The starting design is a 63-residue minibinder that lays its second and third helices against its target, an NADPH-dependent FMN reductase-like domain-containing protein.

Starting design: MTEAEKKELLEELIAEAKELAAKRPEDETAGFMVNQVIFHAENTGNYADSIQIARKVLEYLKS

Target sequence: MANLVISSSLNPKSRSRLLALIAFKTLKNMDVSVDWLDLADHSIPLCDGDSTYKNSKVKELREKIQNAKGILFAVPIYNYDVNAAAKNLIELTGDAWANKVVGFLCAAGGKGSYMSVMSLANSLMLDFRCLIIPRFVYSTGEDFEEGEVTDPNVGNRVSELAKELDRICMALSKQP

In silico complex, binder last:
């Protein structure tokens, strides 16, 4: 059973990607099966609700999501919402998200956007029956320095969320 | 199953899940998952899917 860490930022200097890397390393260090998906490494179209579903890169990403039991979804927060690339990924891959356990790793400009990820969480719950881990990680610029996560509480919270994802997925994986 | 039978089963599963989650109040995920089943049923009216979610939540709570 595999977990998937998704970094959705297209920014080469992404802060949310740094959170994703900590989560990925945590799972790797626990010898937990985990895959990596960085949207910045893939050229996918904006969803047109029609032909874009047949795009070969979209099918590749869809398969990675389909094969995952648990997903850690790292998103930058823009304009009190998740980034457009994260939303676009869900639109393109649709029912591949069915029944996933999902945790969020958020990086924002300020503390006032704390609840911004819930619009995406609601969609995943209602459309795809995802089980959402409520204690997501929320970070701001002061938690980072020169391309690294420097706040130990944020780093610990990322590791705790990754461990919780694995624990929940293991609890579910042995049932029919 | 009829829609009425699905609703009755769902209510039974939710009641069981609430009871189990109440025994582990420090596990915020447990309580949230129960609310998620209720949220799904109320917003979609798809009791078959809500039952699927409820069974997974019970699997978690009994692990």
């Amino acid at each position: 059973m595999a977990n998937l860490v998704i970094s959705s930022s297209l920014n080469p200097k992404s802060r949310s990607r740094l959170l994703a890397l900590i989560a990925f390393k945590t799972l790797k260090n626990m010898d937990v099966s985990v895959d990596w998906l960085d949207l910045a490494d893939h050229s996918i179209p904006l969803c047109d609700g029609d032909s874009t579903y047949k795009n070969s890169k979209v099918k590749e990403l869809r398969e990675k999501i389909q094969n995952a039991k648990g997903i850690l979804f790292a998103v930058p927060i823009y304009n009190y919402d998740v980034n457009a690339a994260a939303k676009n990924l869900i639109e393109l891959t649709g029912d591949a998200w069915a029944n996933k356990v999902v945790g969020f790793l958020c990086a924002a400009g300020g503390k006032g956007s704390y609840m911004s990820v819930m619009s995406l969480a609601n969609s995943l719950m209602l459309d795809f029956r995802c089980l959402i881990i409520p204690r997501f990680v929320y970070s701001t610029g002061e938690d980072f320095e020169e391309g690294e996560v420097t706040d130990p509480n944020v780093g610990n919270r990322v590791s705790e969320l990754a461990k919780e994802l694995d624990r929940i997925c293991m609890a579910l994986s042995k049932q029919p | 199953m009829t829609e009425a039978e699905k609703k009755e089963l769902l209510e039974e599963l939710i009641a069981e899940a609430k009871e189990l989650a109440a025994k582990r109040p420090e596990d915020e995920t447990a309580g949230f998952m129960v609310n998620q089943v209720i949220f799904h049923a109320e917003n979609t009216g798809n009791y078959a899917d809500s039952i699927q979610i409820a069974r997974k939540v019970l699997e978690y709570l009994k692990s």

On the binder's second helix, Q36 hydrogen bonds to the backbone of a target loop at C130 and I132. Around it, F32, M33, F39 and H40 cover a largely nonpolar target surface that includes M125, L126, L131, P134 and I168. From the third helix, D49 and I53 meet target R129, while Y60 rests against target R167 and I168. Throughout, residues numbered up to 63 are the binder's, and those from 99 upward are the target's.

All structures and effects of substitutions described here are computed predictions, not measurements. Each variant is made from the best design so far, called the working design, and compared with it.

Is Q36→L harmful or helpful to the complex with the target?

Result: Very harmful, by prediction. Glutamine lies against target M125 and L131 while its amide bonds to the backbone of C130 and I132. Leucine has no side-chain group to make those bonds, which may be why the variant cannot be placed reliably on the target. Q36 stays.

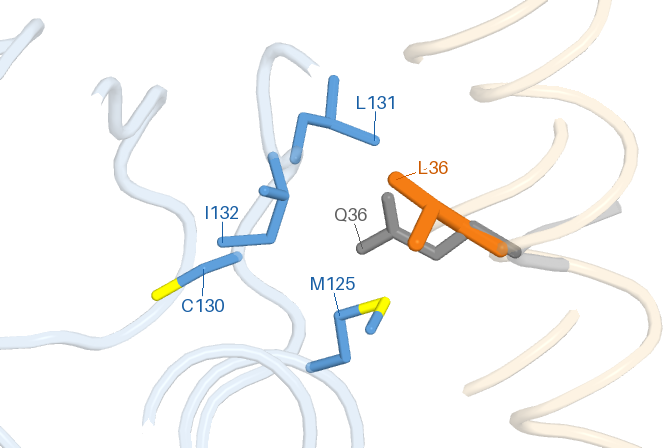
Q36→L laid onto the earlier pose, with the old side chain gray, the new one orange, and target M125, C130, L131 and I132 blue. Each close-up shows one of several predicted models, with close polar atoms joined by dashes; the description keeps to bonds found in a majority of the models.

Does T29→W hurt binding?

Result: Yes, it hurts predicted binding. The small threonine touches target P134 and hydrogen bonds to E164. Tryptophan removes that hydroxyl and probably crowds the site, although its contacts are unknown because the variant's position is uncertain. T29 stays.

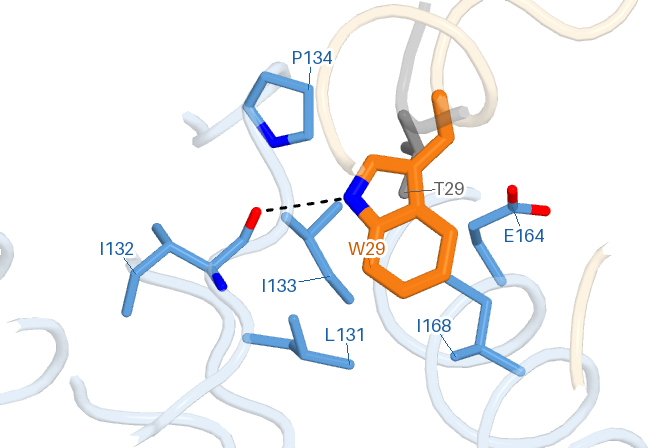
T29→W near target P134, E164 and I168.

Can you tell whether E59→K damages the interface?

Result: No, it is predicted to benefit binding. Glutamate rests against target L172 and Q175. Lysine keeps the L172 contact and hydrogen bonds to the backbone of L172 and K174. A target helix ends here, and its exposed carbonyls plausibly suit a positive donor better than an acid. K59 enters the working design.

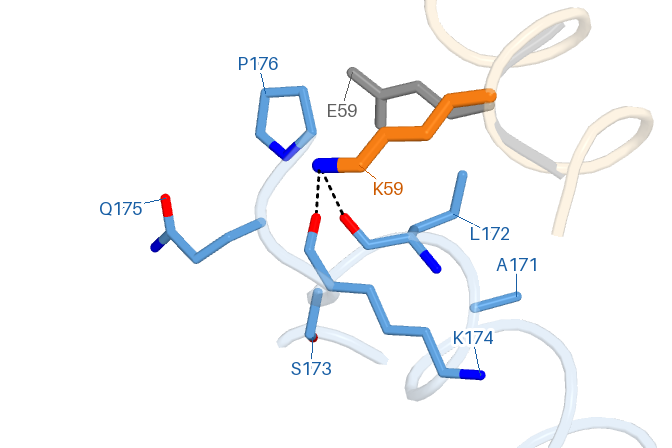
E59→K beside target L172, K174 and Q175.

Is the T29→R variant a poorer binder than the working design?

Result: Yes, it is predicted to be far poorer, with no dependable docking arrangement. Arginine might seem a natural partner for target E164, but like tryptophan it is much larger than threonine. Together, these variants suggest that fitting beside target P134 matters more than complementary charge. T29 is retained.

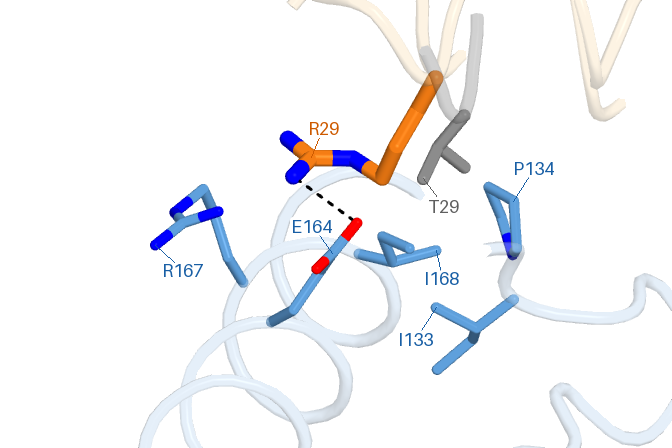
T29→R near target P134, E164 and R167.

Does D27→A weaken the interaction with the target?

Result: Yes, the modelled interaction weakens. D27 sits in a binder loop near the like charge of target E164, so removing it might look useful. Yet alanine finds no lasting contact, and binder M33 loses touch with target L131. The contacts at position 27 alone do not explain the decline. D27 stays.

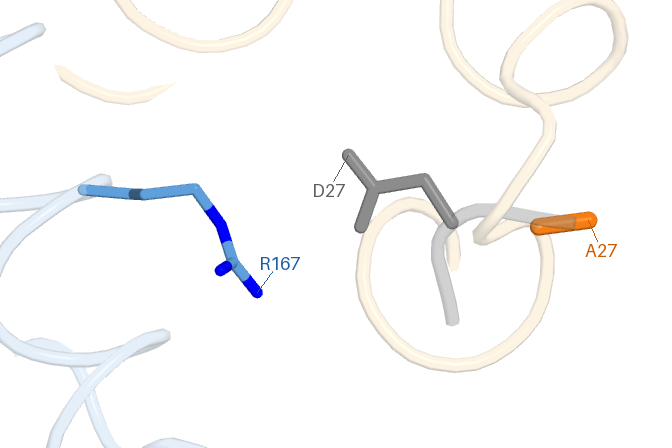
D27→A shown with target R167.

Is I53→E harmful or helpful to the complex?

Result: It is predicted to be very harmful. Isoleucine on the third helix lies against target R129. Glutamate could in principle pair with that arginine, but no reliable complex emerges. Binder D49 already supplies a salt bridge there, so another acid may crowd like charges while giving up nonpolar contact. I53 stays.

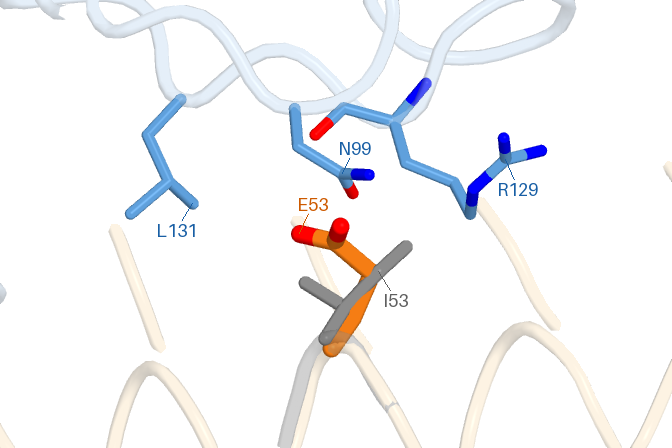
I53→E near target N99, R129 and L131.

Does I53→D hurt binding?

Result: Yes, computed binding falls sharply, and the binder's placement is again uncertain. Aspartate offers the same charge as glutamate on a shorter side chain. That both acids fare badly suggests the surface beside target R129 prefers the hydrocarbon of isoleucine, which is kept.

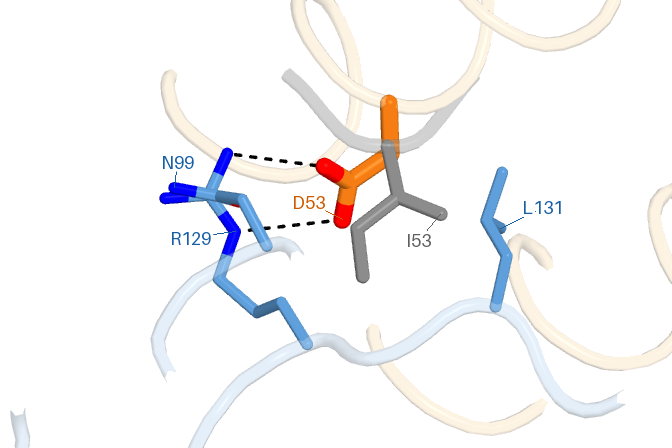
I53→D near target N99, R129 and L131.

Can you tell whether Y60→R damages the interface?

Result: Yes, binding is expected to suffer greatly. Tyrosine hydrogen bonds to target R167 and presses against both R167 and I168. Arginine removes the ring and would bring positive charge toward R167. Either could be responsible, but the modelled arrangement is too uncertain to say. Y60 stays.

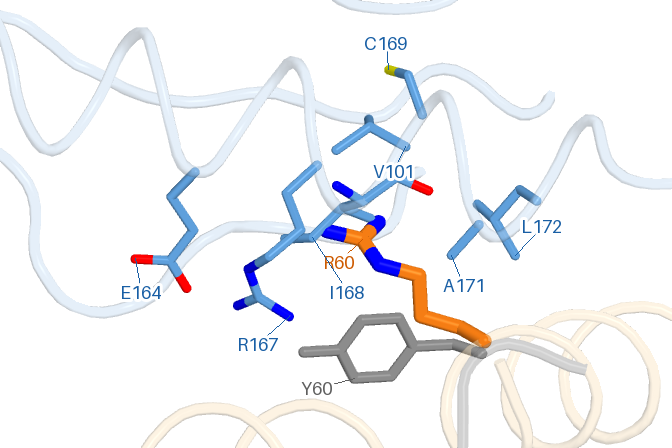
Y60→R laid onto the earlier pose, near target R167, I168 and A171.

Is the E28→Y variant a poorer binder than the working design?

Result: No, it is predicted to be about equivalent. Glutamate, at the start of the second helix, forms a salt bridge with target R135. Tyrosine gives that up and lies against P134 and R135, perhaps making an even trade. The working design keeps E28.

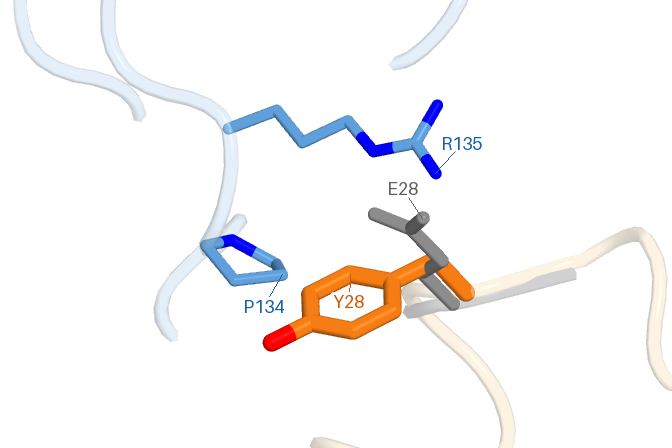
E28→Y beside target P134 and R135.

Does M33→W weaken the interaction?

Result: No, the predicted interaction is essentially unaffected. Like methionine, tryptophan contacts target L131 and I168, and it adds a hydrogen bond to the I132 backbone. Elsewhere, binder D27 is no longer close to target E164, and Y60 loses contact with target I168. Gains and losses may cancel, and the substitution is not carried forward.

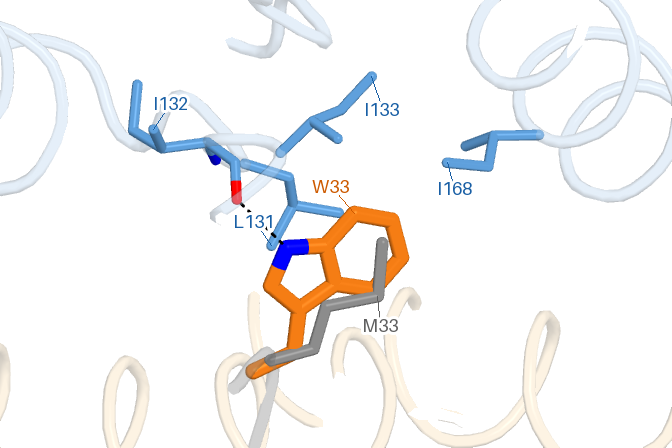
M33→W among target L131, I132 and I168.

Is H40→D harmful or helpful to the complex?

Result: Very harmful in the prediction, which leaves the binder without a well-defined position. Histidine on the second helix leans on target L126. A short, charged aspartate is probably a poor cover for that leucine, since it is costly to shield from water. H40 stays.

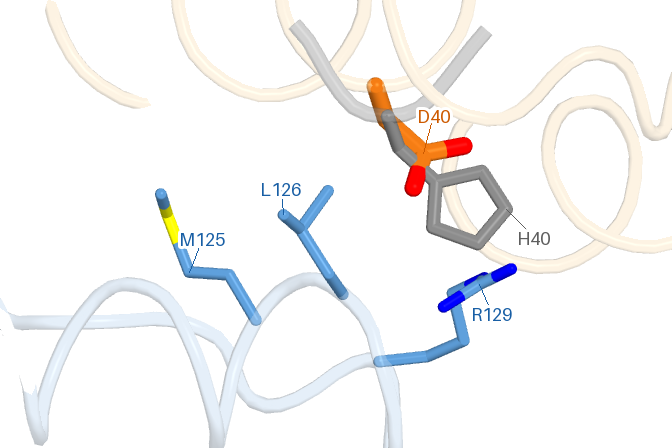
H40→D near target M125, L126 and R129.

Does E28→Q hurt binding?

Result: No, predicted binding is essentially unchanged. Glutamine loses the salt bridge with target R135 and only grazes P134 and R135. Since little replaces the bridge, it appears to contribute little, as is common for charge pairs exposed to water. E28 remains.

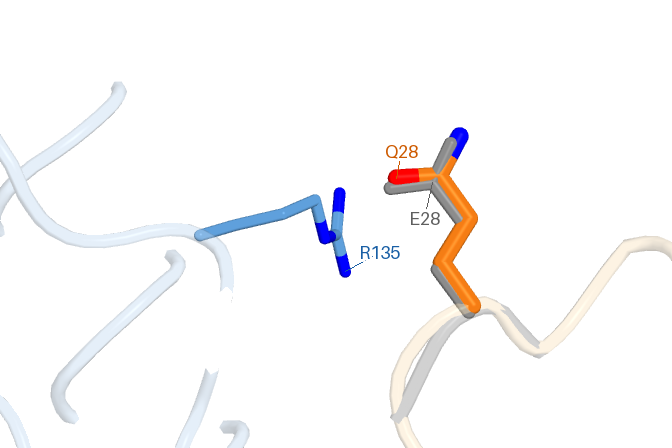
E28→Q beside target R135.

Can you tell whether K56→R damages the interface?

Result: No, binding is expected to benefit. In the working design, this third-helix lysine hydrogen bonds to the backbone of target N99 and touches L172. Arginine preserves both interactions and also lies against N99 and L131. Its broad, flat end plausibly fills the space more fully. R56 joins K59 in the working design.

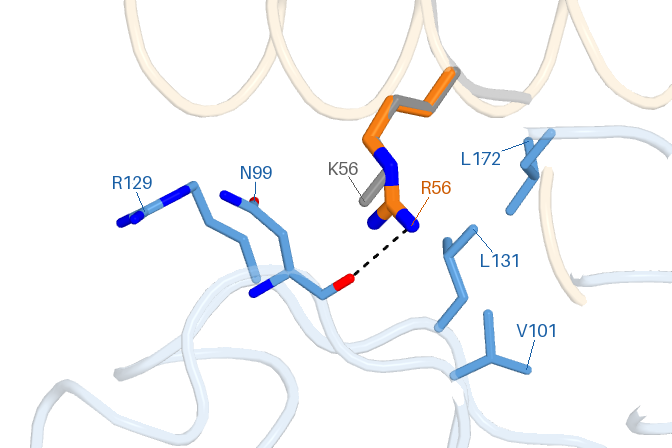
K56→R among target N99, L131 and L172.

Is the Q36→L/F39→W variant a poorer binder than the working design?

Result: Yes, a far poorer one by prediction. L36 keeps glutamine's contacts with target M125, L131 and I132 but loses the backbone hydrogen bonds. W39 gains a hydrogen bond to target N122 and still touches M125, while leaving L126. The earlier result for Q36→L alone points to the missing backbone bonds, though the effect of W39 cannot be separated. Neither substitution is kept.

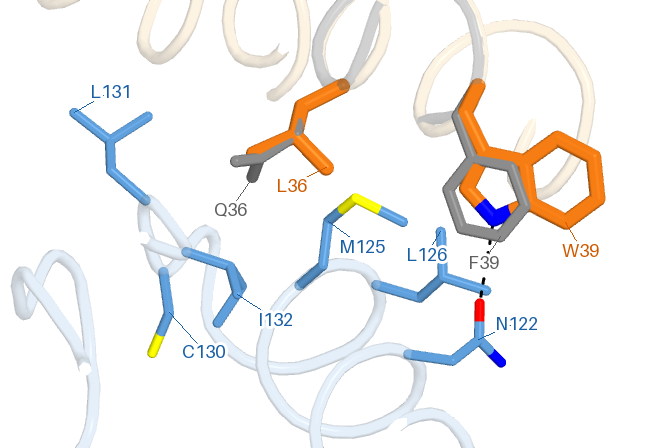
Q36→L/F39→W with target N122, M125, L126, C130, L131 and I132.

Does E28→F/Y60→E weaken the interaction?

Result: Yes, the computed interaction weakens greatly, and no trustworthy arrangement is found. The substitutions remove the acid paired with target R135 and the tyrosine that bonds to R167 and touches I168. Position 28 has tolerated other changes whereas position 60 has not, so losing tyrosine is the likelier cause, although this pair cannot establish that. Both are set aside.

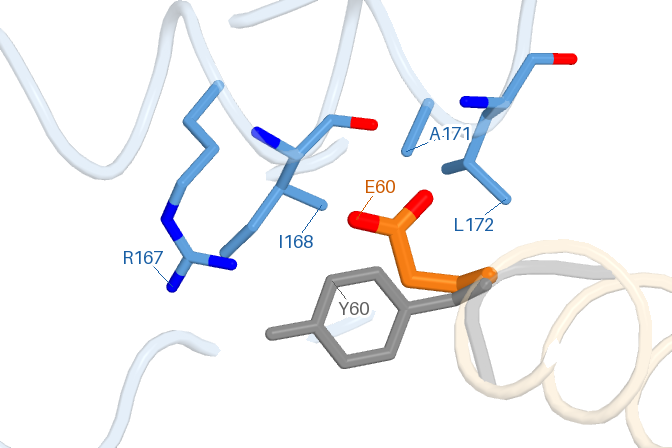
Y60→E laid onto the earlier pose, near target R167, I168, A171 and L172.

Is M33→F/F39→H harmful or helpful to the complex?

Result: Helpful, according to the prediction. F33 takes over methionine's contacts with target L131 and I168. H39 exchanges phenylalanine's contacts with target N122, M125 and L126 for a hydrogen bond to N122. Nearby, binder F32 reaches target M125, and Q36 no longer presses against I132. A rigid ring on the nonpolar patch and a polar partner for asparagine could each help, but neither is tested alone. Both enter the working design.

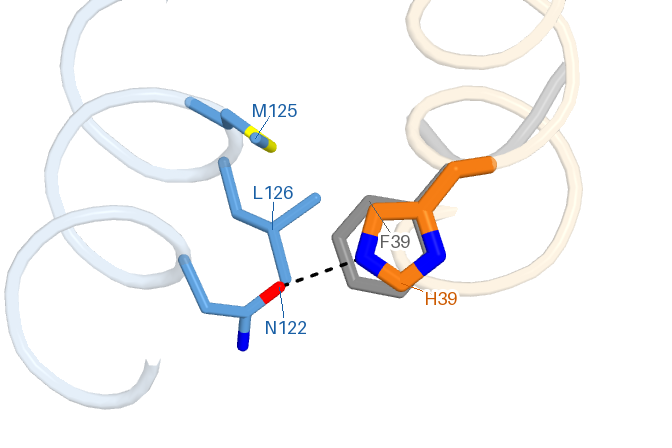
F39→H beside target N122, M125 and L126.

Does I53→W hurt binding?

Result: Yes, it hurts predicted binding badly. Isoleucine touches only target R129, while tryptophan spreads across M125, R129, C130 and L131. Binder Q36, H39 and H40 gain contacts too. However, Q36 loses its bond to the target C130 backbone and its contact with L131, and F32 leaves target M125. The large ring may disturb its neighbours' fit, so more contact need not mean a better interface. I53 stays.

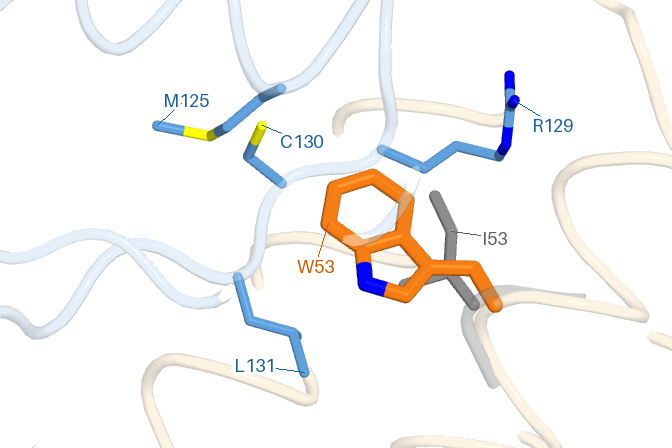
I53→W with target M125, R129, C130 and L131.

Can you tell whether Q36→V/R56→K damages the interface?

Result: Yes, binding is predicted to suffer severely, and the binder's location becomes unclear. Valine cannot make glutamine's bonds to the backbone of target C130 and I132. Lysine undoes the change that broadened contact with target N99 and L131. Earlier variants suggest that both substitutions carry a cost, though their shares are unknown. Q36 and R56 stay.

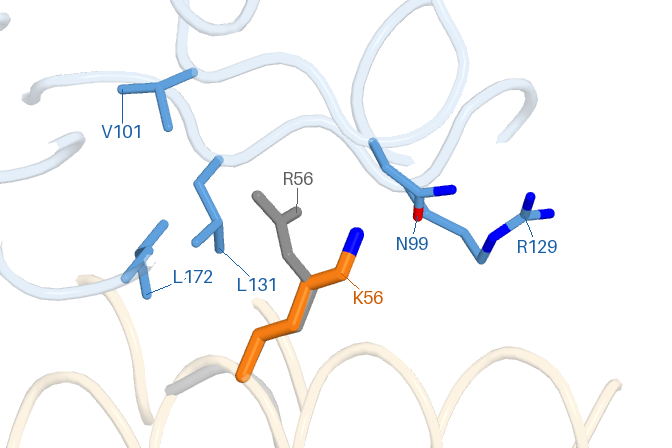
R56→K among target N99, L131 and L172.

Is the F32→S variant a poorer binder than the working design?

Result: No, it is predicted to be a better binder. Phenylalanine on the second helix spans target M125, I132 and P134, whereas serine touches only P134. Binder T29 now reaches target I168, and V57 meets target L131. Q36 settles against I132 but gives up its L131 contact and its bond to the C130 backbone. A smaller residue may let the helices sit more favorably, although these mixed changes offer no clear explanation. S32 is carried forward.

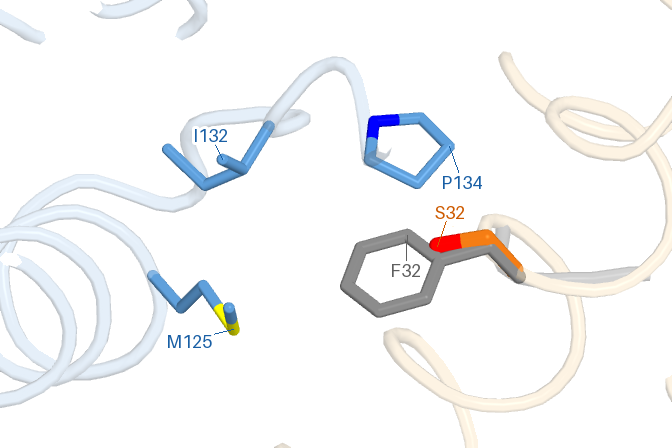
F32→S beside target M125, I132 and P134.

The best design overall carries F32→S/M33→F/F39→H/K56→R/E59→K. It is predicted to bind far better than the starting design, and its interface is modelled with confidence.

Final design: MTEAEKKELLEELIAEAKELAAKRPEDETAGSFVNQVIHHAENTGNYADSIQIARRVLKYLKS

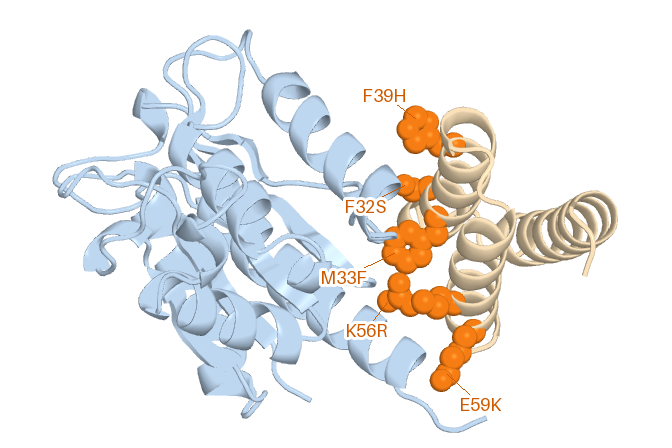
The whole final complex, with the target pale blue, the binder pale orange, and side chains that differ from the start as orange spheres.

Against this target, the predictions favor hydrogen bonds to exposed backbone, surrounded by side chains of well-matched size. On the binder's second helix, that means glutamine at 36 to bond to the target backbone at I132, a small threonine at 29 beside target P134 and E164, and histidine at 40 over target L126. Serine is preferred to phenylalanine at 32. Phenylalanine at 33, against target L131 and I168, and histidine at 39, bonded to target N122, are favored as a pair.

On the third helix, the predictions favor a medium-sized nonpolar isoleucine at 53 beside target R129, and tyrosine at 60 against target R167 and I168. Long, positive donors suit the remaining backbone sites: arginine at 56 for target N99, and lysine at 59 for target L172 and K174. The binder's loop aspartate at 27, which pairs with target R167 in the final design, is worth keeping, while position 28 accepts glutamate, glutamine or tyrosine about equally.

The predictions disfavor nonpolar replacements at 36, bulky residues at 29, tryptophan at 53, acids at 40 or 53, and charged replacements for Y60. An opposite charge nearby on the target is not, by itself, a reason to give up a side chain that already fits.